# Fitting a nanobody to a phage glutaredoxin

The surface this nanobody covers, on a glutaredoxin from an unclassified Caudoviricetes phage, is formed by two helices and two neighbouring loops. Structures and binding effects alike are computed, so treat them as informed guesses that no experiment has checked.

Target sequence: MKGNIRIYGIENIATELAHALCDMAGVTPVKLLLNEHFKEETAIAIVDANYHETGYPIIFCGSKYLGGVDELRELLKNKC

Starting nanobody: QVQLQESGGGLVQAGGSLRLSCAASGYQLSLDVMGWYRQAPGKEREFVAAISREGWTTYADSVKGRFTISRDNAKNTVYLQMNSLKPEDTAVYYCAAQGSRGTYEQYWGQGTQVTVSS

This is the structural model for those sequences.
Amino acid sequence: MKGNIRIYGIENIATELAHALCDMAGVTPVKLLLNEHFKEETAIAIVDANYHETGYPIIFCGSKYLGGVDELRELLKNKC
Amino acid sequence: QVQLQESGGGLVQAGGSLRLSCAASGYQLSLDVMGWYRQAPGKEREFVAAISREGWTTYADSVKGRFTISRDNAKNTVYLQMNSLKPEDTAVYYCAAQGSRGTYEQYWGQGTQVTVSS
């Protein structure tokens, strides 16, 4: 089964969409918010290490980098 | 440096329809998720609908079955088709979009008024 979904986000429409996807799938993600649970420097490091191209949110399954909202949807669709 | 411009708002009778458009412009424009929020007088801004770069959609429960979001990536434009409008849909509707790569910003339009009379 999938590891815990972790969502590094901000207050934006894409992060809300990622949260909504998890809710619709019956999955409770770890929700991380900029300046509350992580700092911009952490986000930059994650972006650089994974060649992330879609801004916030940045999404992992366990330790595995997924990407953004579209990659999350594909994970939830195929494994739920 | 992205500008979002909404259009299509106005006054409509309950049961009617409106189609909102939001065109994005900017140099080397790159957008991921686009969508719509609304804010009624005396209430907090609330999510209405979103559409991903690849075209999948989600909606607030209050508008499901009545509103349809779509986008034209070649024109960097998102649309909201609003059918079966109710007085409760009266609000300022804001376009929202997330920039891609290197930006952690959400861009907002200036808003367009939708008024649904009973």

One target helix presents Ile13, Ala14, Glu16, Leu17, Ala20, Leu21 and Met24, and the other Val69, Asp70 and Arg73. The loops supply Ile10 to Asn12 and Thr54 to Tyr56. Numbering is sequential along each chain, without an antibody scheme.

Every replacement is in the nanobody. Each mutant is compared with the parent, meaning the best design so far.

## 1. Gly99→Leu

Gly99→Leu in CDR3 is predicted to be neutral. Leucine adds hydrophobic bulk and restricts the backbone, but neither the starting nanobody nor this mutant can be placed reliably on the target, so there are no contacts to compare.

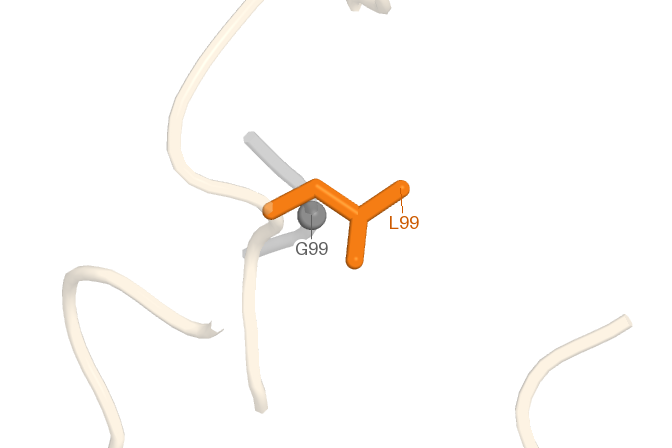
Gly99→Leu, with the old binder overlaid on the new pose and no target residue near enough to draw; close-ups show old side chains in gray, new ones in orange and target residues in blue. Dashes in these pictures mark polar contacts in a single prediction; the text counts only contacts that most of the models share.

## 2. Arg53→His

For Arg53→His in CDR2, the prediction is also neutral. A long, positive side chain gives way to a mostly uncharged ring, which finds no consistent partner on the target. The starting design remains the parent.

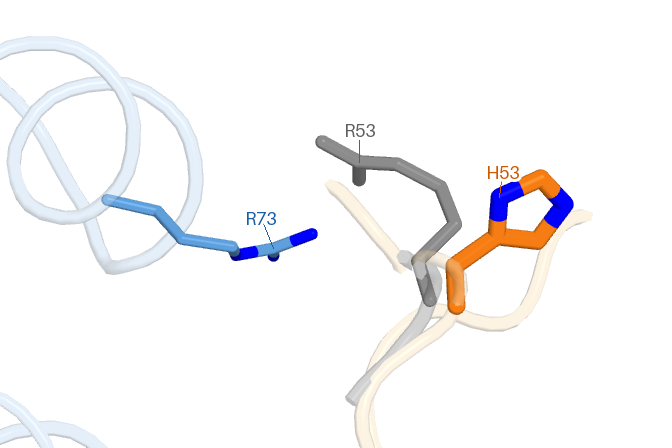
Arg53→His near target Arg73, with the old binder overlaid on the new pose.

## 3. Gly99→Asp and Ser100→Tyr

Together, Gly99→Asp and Ser100→Tyr in CDR3 have a neutral predicted effect. The tyrosine rests against target Thr54, while the aspartate makes no lasting contact. A new contact need not mean a better design, and the pair is dropped.

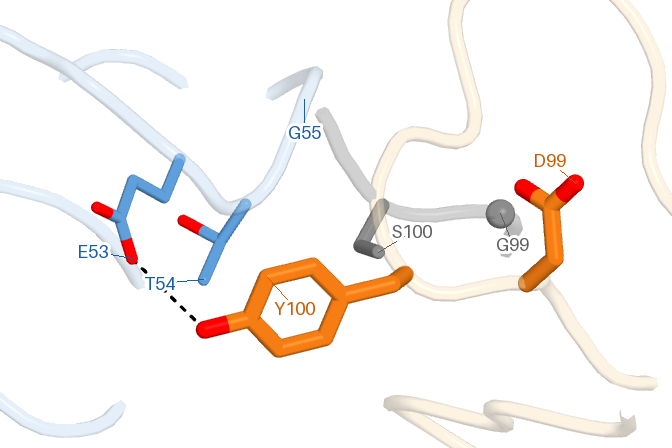
Ser100→Tyr and Gly99→Asp with target Glu53, Thr54 and Gly55.

## 4. Arg101→Asn and Gln106→Leu

Arg101→Asn with Gln106→Leu, both in CDR3, is predicted to be deleterious. The pair removes a positive charge and turns a polar side chain hydrophobic. The binding position is uncertain before and after, so contacts cannot explain the decline.

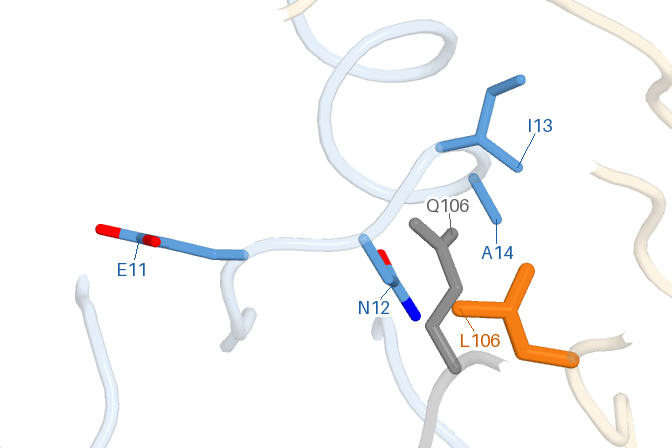
Gln106→Leu with target Glu11, Asn12, Ile13 and Ala14.

## 5. Thr58→Ala and Tyr104→Gly

Combining Thr58→Ala in CDR2 with Tyr104→Gly in CDR3 is predicted to be strongly beneficial. The nanobody now takes a defined position, with Ala58 against target Ala20 and Gly104 just brushing target Gly55.

Both replacements shrink a side chain, which may let the nanobody sit closer to the target, though their separate contributions are unknown. This mutant becomes the parent.

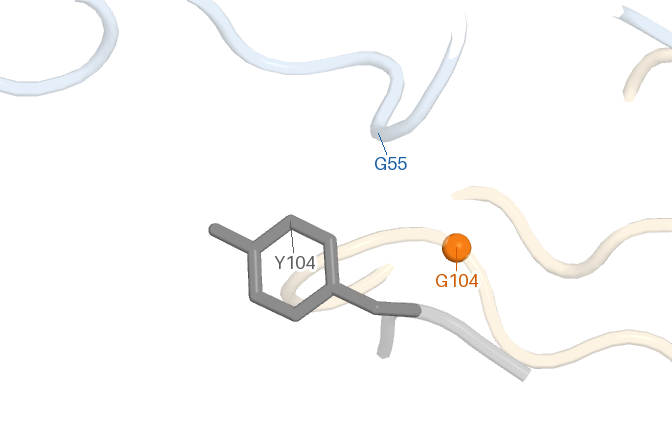
Tyr104→Gly near target Gly55, with the old binder overlaid on the new pose.

## 6. Val33→Met

In CDR1, Val33→Met comes out as deleterious in the prediction. Both side chains lie against target Ile13, Ala14 and Leu17. Elsewhere, nanobody Arg45 gains a salt bridge to target Glu11, but nanobody Tyr37 loses its hydrogen bond to the target Ile13 backbone, and Ala58 leaves target Ala20.

The longer methionine probably shifts the nanobody on a patch that valine already fills. Valine stays.

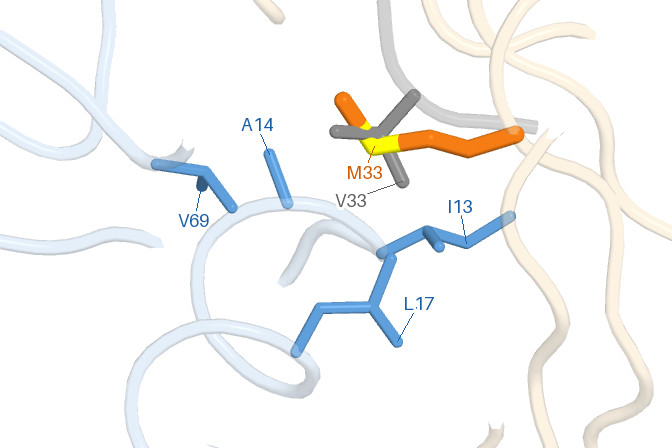
Val33→Met with target Ile13, Ala14, Leu17 and Val69.

## 7. Ser52→Leu

Ser52→Leu in CDR2 is predicted to be strongly deleterious. Serine hydrogen-bonds to target Asp70, whereas leucine cannot and leans on target Leu17 instead. Nanobody Gln98 gains a hydrogen bond to the target Ala14 backbone, without rescuing the mutant.

The likely cost is crowding a carboxylate with hydrocarbon while removing its hydroxyl partner. Serine is retained.

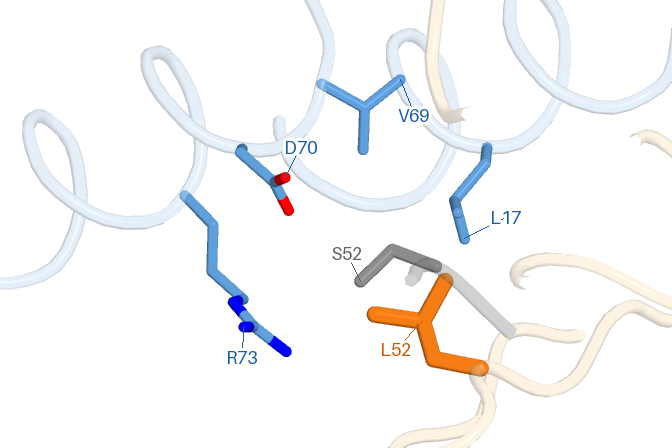
Ser52→Leu with target Leu17, Val69, Asp70 and Arg73.

## 8. Glu54→Val and Ser100→Asp

The predicted effect of Glu54→Val in CDR2 plus Ser100→Asp in CDR3 is neutral. Nanobody Glu54 sits near the like charges of target Asp70 and Glu74. Valine removes that pairing and still touches Asp70, as nanobody Trp56 now does. Position 100 only grazes target Glu53 and Thr54 either way.

Any relief from repulsion may be small, or offset by the new aspartate near target Glu53. The parent stands.

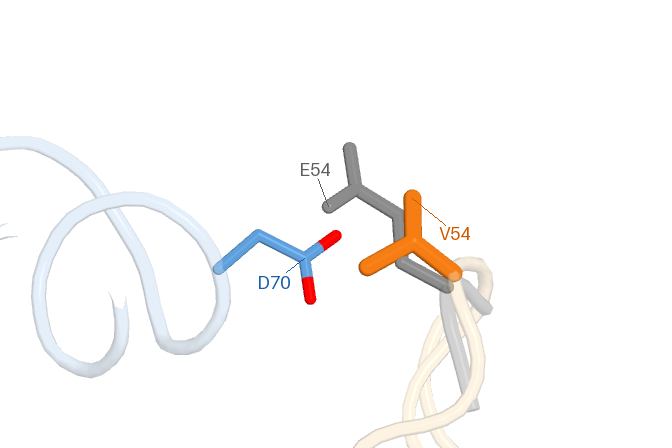
Glu54→Val beside target Asp70.

## 9. Arg53→Pro and Thr57→Asn

Arg53→Pro and Thr57→Asn, both in CDR2, are jointly predicted to be neutral. Position 53 has no regular target contact in either form, and position 57 only skims target Leu17, Leu21 and Met24. Nanobody Phe47 gains contact with target Ala20, but the replaced side chains seem too peripheral to matter much. Neither replacement is kept.

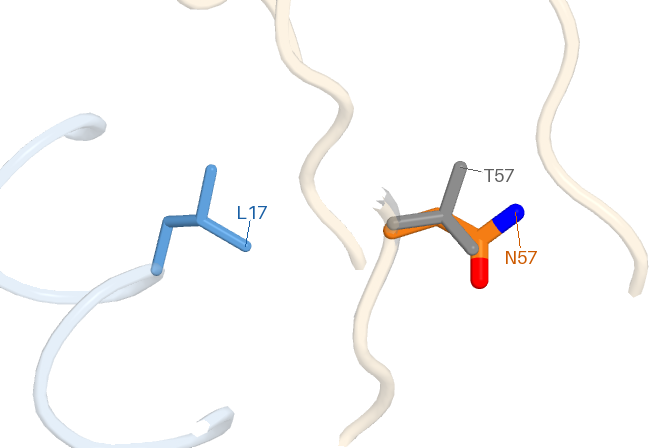
Thr57→Asn beside target Leu17.

## 10. Met34→Ala and Glu54→His

Pairing Met34→Ala in CDR1 with Glu54→His in CDR2 gives a neutral prediction. Position 34 hardly meets target Ile13 before or after. Histidine trades the glutamate's like-charge pairing for a hydrogen bond to target Asp70.

That looks favorable, but an exposed hydrogen bond competes with water, and shrinking Met34, normally part of the nanobody core, could carry its own cost. The parent is unchanged.

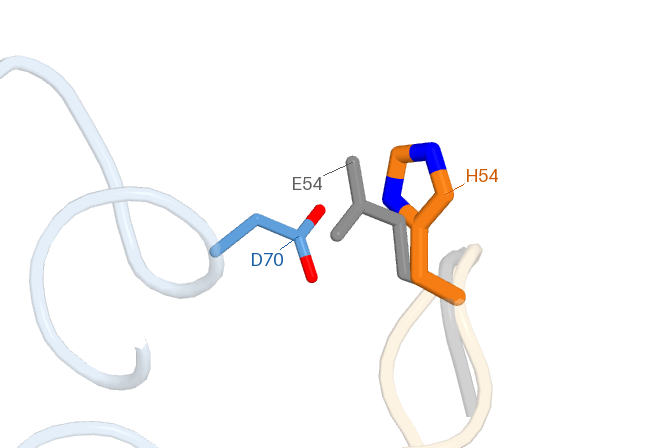
Glu54→His beside target Asp70.

## 11. Gln106→Asn

Shortening a CDR3 side chain with Gln106→Asn is predicted to be beneficial. Both amides nestle against target Asn12 and Ile13 and hydrogen-bond to the Ile13 backbone. The differences lie elsewhere: the nanobody Gly104 backbone now bonds to target Asn12, and nanobody Glu54 no longer sits close to target Glu74.

Losing a methylene group plausibly draws CDR3 nearer while preserving the amide's bond. Asn106 is carried forward.

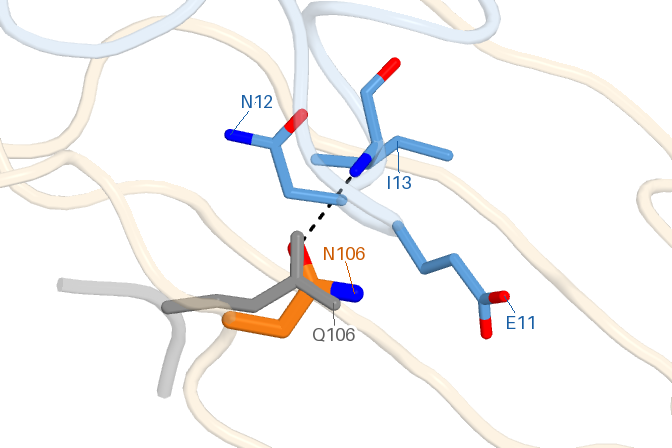
Gln106→Asn with target Glu11, Asn12 and Ile13.

## 12. Gly35→Glu and Glu105→Lys

With Gly35→Glu in CDR1 and Glu105→Lys in CDR3, the predicted effect is strongly deleterious. In the parent, Gly35 lightly touches target Ile13, and Glu105 lightly touches target Ile10 and Asn12. The mutant loses its well-defined placement.

A bulky, charged glutamate may not fit beside the isoleucine, although the charge reversal at 105 could also be responsible. Both are discarded.

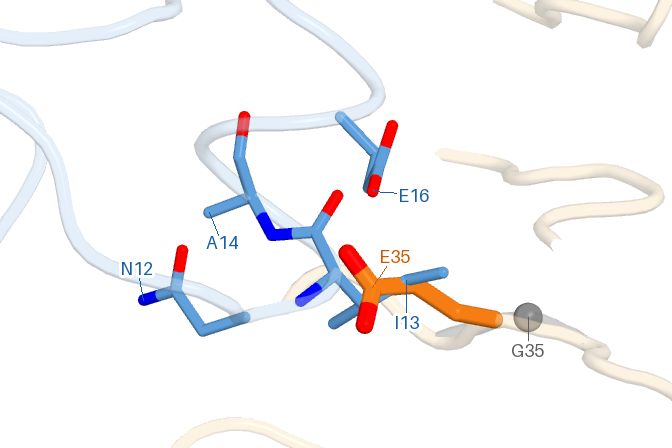
Gly35→Glu with target Asn12, Ile13, Ala14 and Glu16, the mutant overlaid on the parent's pose.

## 13. Asn106→Tyr

Asn106→Tyr in CDR3 is predicted to be strongly deleterious. The ring lies against target Ile10 and Asn12, giving up asparagine's contact and hydrogen bond with Ile13. Nanobody Gln98 picks up a bond to target Asn12, but the backbone bonds from nanobody Thr103 to target Tyr56 and from Gly104 to target Asn12 disappear.

The large ring appears to push CDR3 out of position, so asparagine stays.

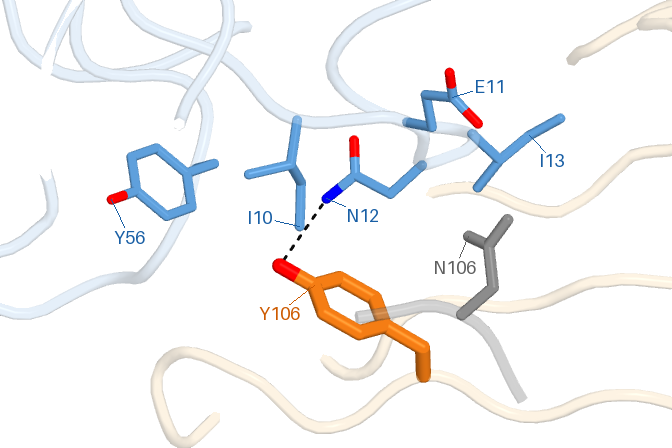
Asn106→Tyr with target Ile10, Glu11, Asn12, Ile13 and Tyr56.

## 14. Trp56→Thr

The replacement Trp56→Thr in CDR2 is predicted to be strongly beneficial. Tryptophan rests on target Arg73. Threonine keeps that contact, reaches target Leu21 and hydrogen-bonds to target Asp70. Nanobody Ala58 also settles against target Leu21.

With a methyl group and a hydroxyl on a compact frame, threonine seems to suit this boundary between hydrophobic and charged surface. This mutant is the new parent.

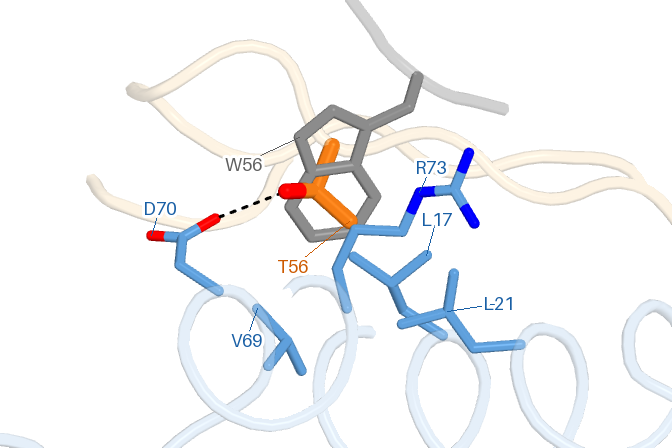
Trp56→Thr with target Leu17, Leu21, Val69, Asp70 and Arg73.

## 15. Ala50→Gly

Ala50→Gly in CDR2 is neutral, according to the prediction. Alanine's methyl group meets target Ile13 and Leu17, while glycine keeps only a faint contact with Leu17. Nanobody Phe47 now reaches that leucine and may make up the difference. With no clear gain, alanine stays.

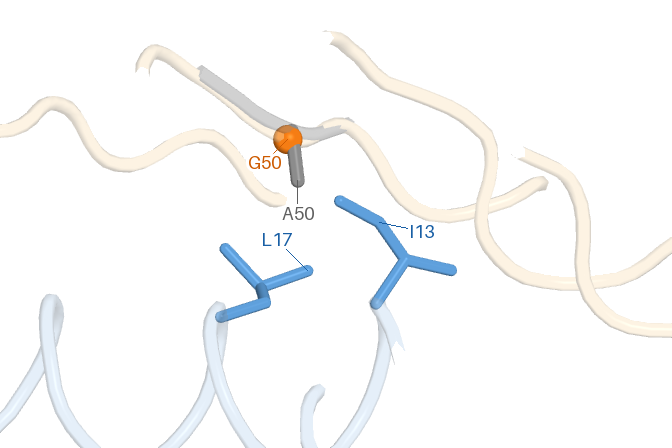
Ala50→Gly with target Ile13 and Leu17.

## 16. Gly35→Ser and Thr103→Arg

Gly35→Ser in CDR1 alongside Thr103→Arg in CDR3 is predicted to be strongly deleterious. Thr103 lies against target Tyr56 and bonds to it backbone to backbone, whereas arginine merely grazes target Gly55. Ser35, like glycine, only brushes target Ile13.

Nanobody Tyr37, Phe47 and Ala50 all lose interactions with that isoleucine, despite new bonds from Tyr37 to target Glu16 and from Gln98 to target Asn12. Either replacement could be disturbing the fit, and neither is kept.

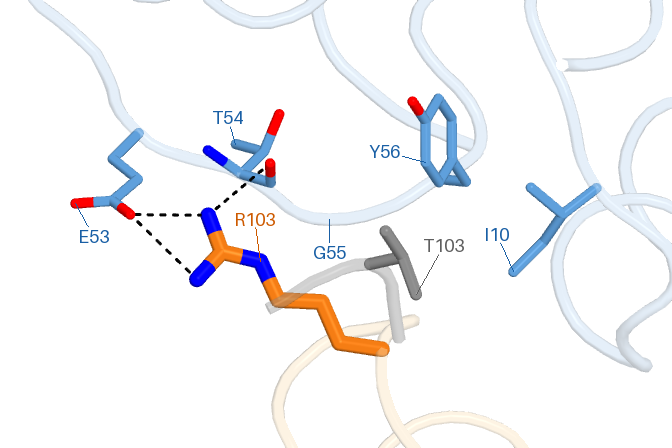
Thr103→Arg with target Ile10, Glu53, Thr54, Gly55 and Tyr56.

## 17. Thr56→Arg and Gly104→Ser

For Thr56→Arg in CDR2 with Gly104→Ser in CDR3, the prediction is strongly deleterious. Arginine gives up threonine's contacts with target Leu21 and Asp70 and puts a positive charge beside target Arg73. Ser104 preserves the backbone bond to target Asn12 and presses against target Gly55.

Nanobody Tyr37 loses contact with target Glu16, and Phe47 and Ala58 lose target Ala20. Repulsion and bulk at 56 are plausible causes, but crowding at 104 may contribute. The parent is retained.

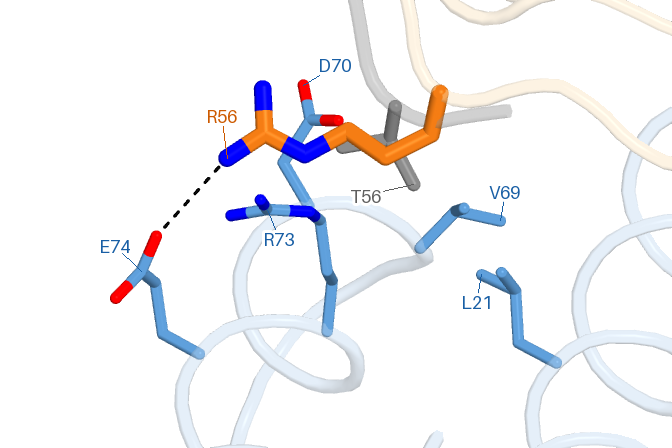
Thr56→Arg with target Leu21, Val69, Asp70, Arg73 and Glu74.

## What this target wants from a binder

The best design is mutant 14, carrying Thr58→Ala, Tyr104→Gly, Gln106→Asn and Trp56→Thr. It is predicted to bind far better than the starting nanobody, with a confidently modelled interface.

Final nanobody: QVQLQESGGGLVQAGGSLRLSCAASGYQLSLDVMGWYRQAPGKEREFVAAISREGTTAYADSVKGRFTISRDNAKNTVYLQMNSLKPEDTAVYYCAAQGSRGTGENYWGQGTQVTVSS

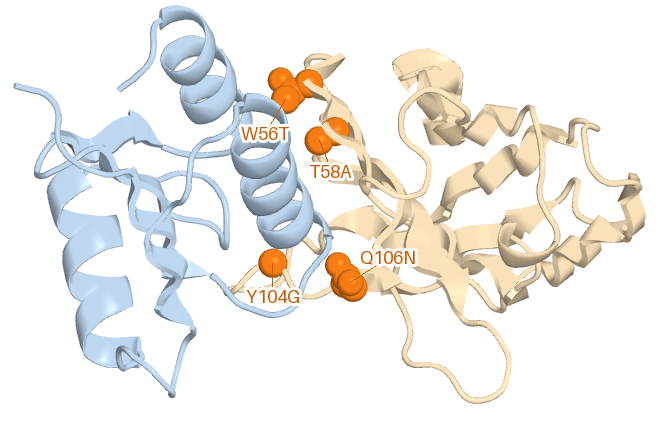
The final complex, with the target pale blue, the nanobody pale orange and side chains that differ from the start as orange spheres.

On the hydrophobic helix face from target Ile13 to Leu21, the predictions favor compact side chains such as nanobody Val33, Ala50 and Ala58, flanked by the framework rings of Tyr37 and Phe47. Target Asp70 is best served by small hydroxyl donors, nanobody Ser52 and Thr56.

Along the target loops, the favored CDR3 lies close enough to use backbone hydrogen bonds. Nanobody Gln98 and Thr103 bond to the target Tyr56 backbone, Gly104 to target Asn12, and the short amide of Asn106 to the target Ile13 backbone.

The predictions mainly disfavor bulk: methionine at nanobody position 33, leucine at 52, tryptophan at 56 and tyrosine at 106. Paired replacements also suggest, less firmly, keeping Gly35, Thr103 and Gly104 and avoiding positive charge beside target Arg73. Nanobody positions 53, 54, 57 and 100 appear tolerant, but the replacements tried there bring no predicted gain.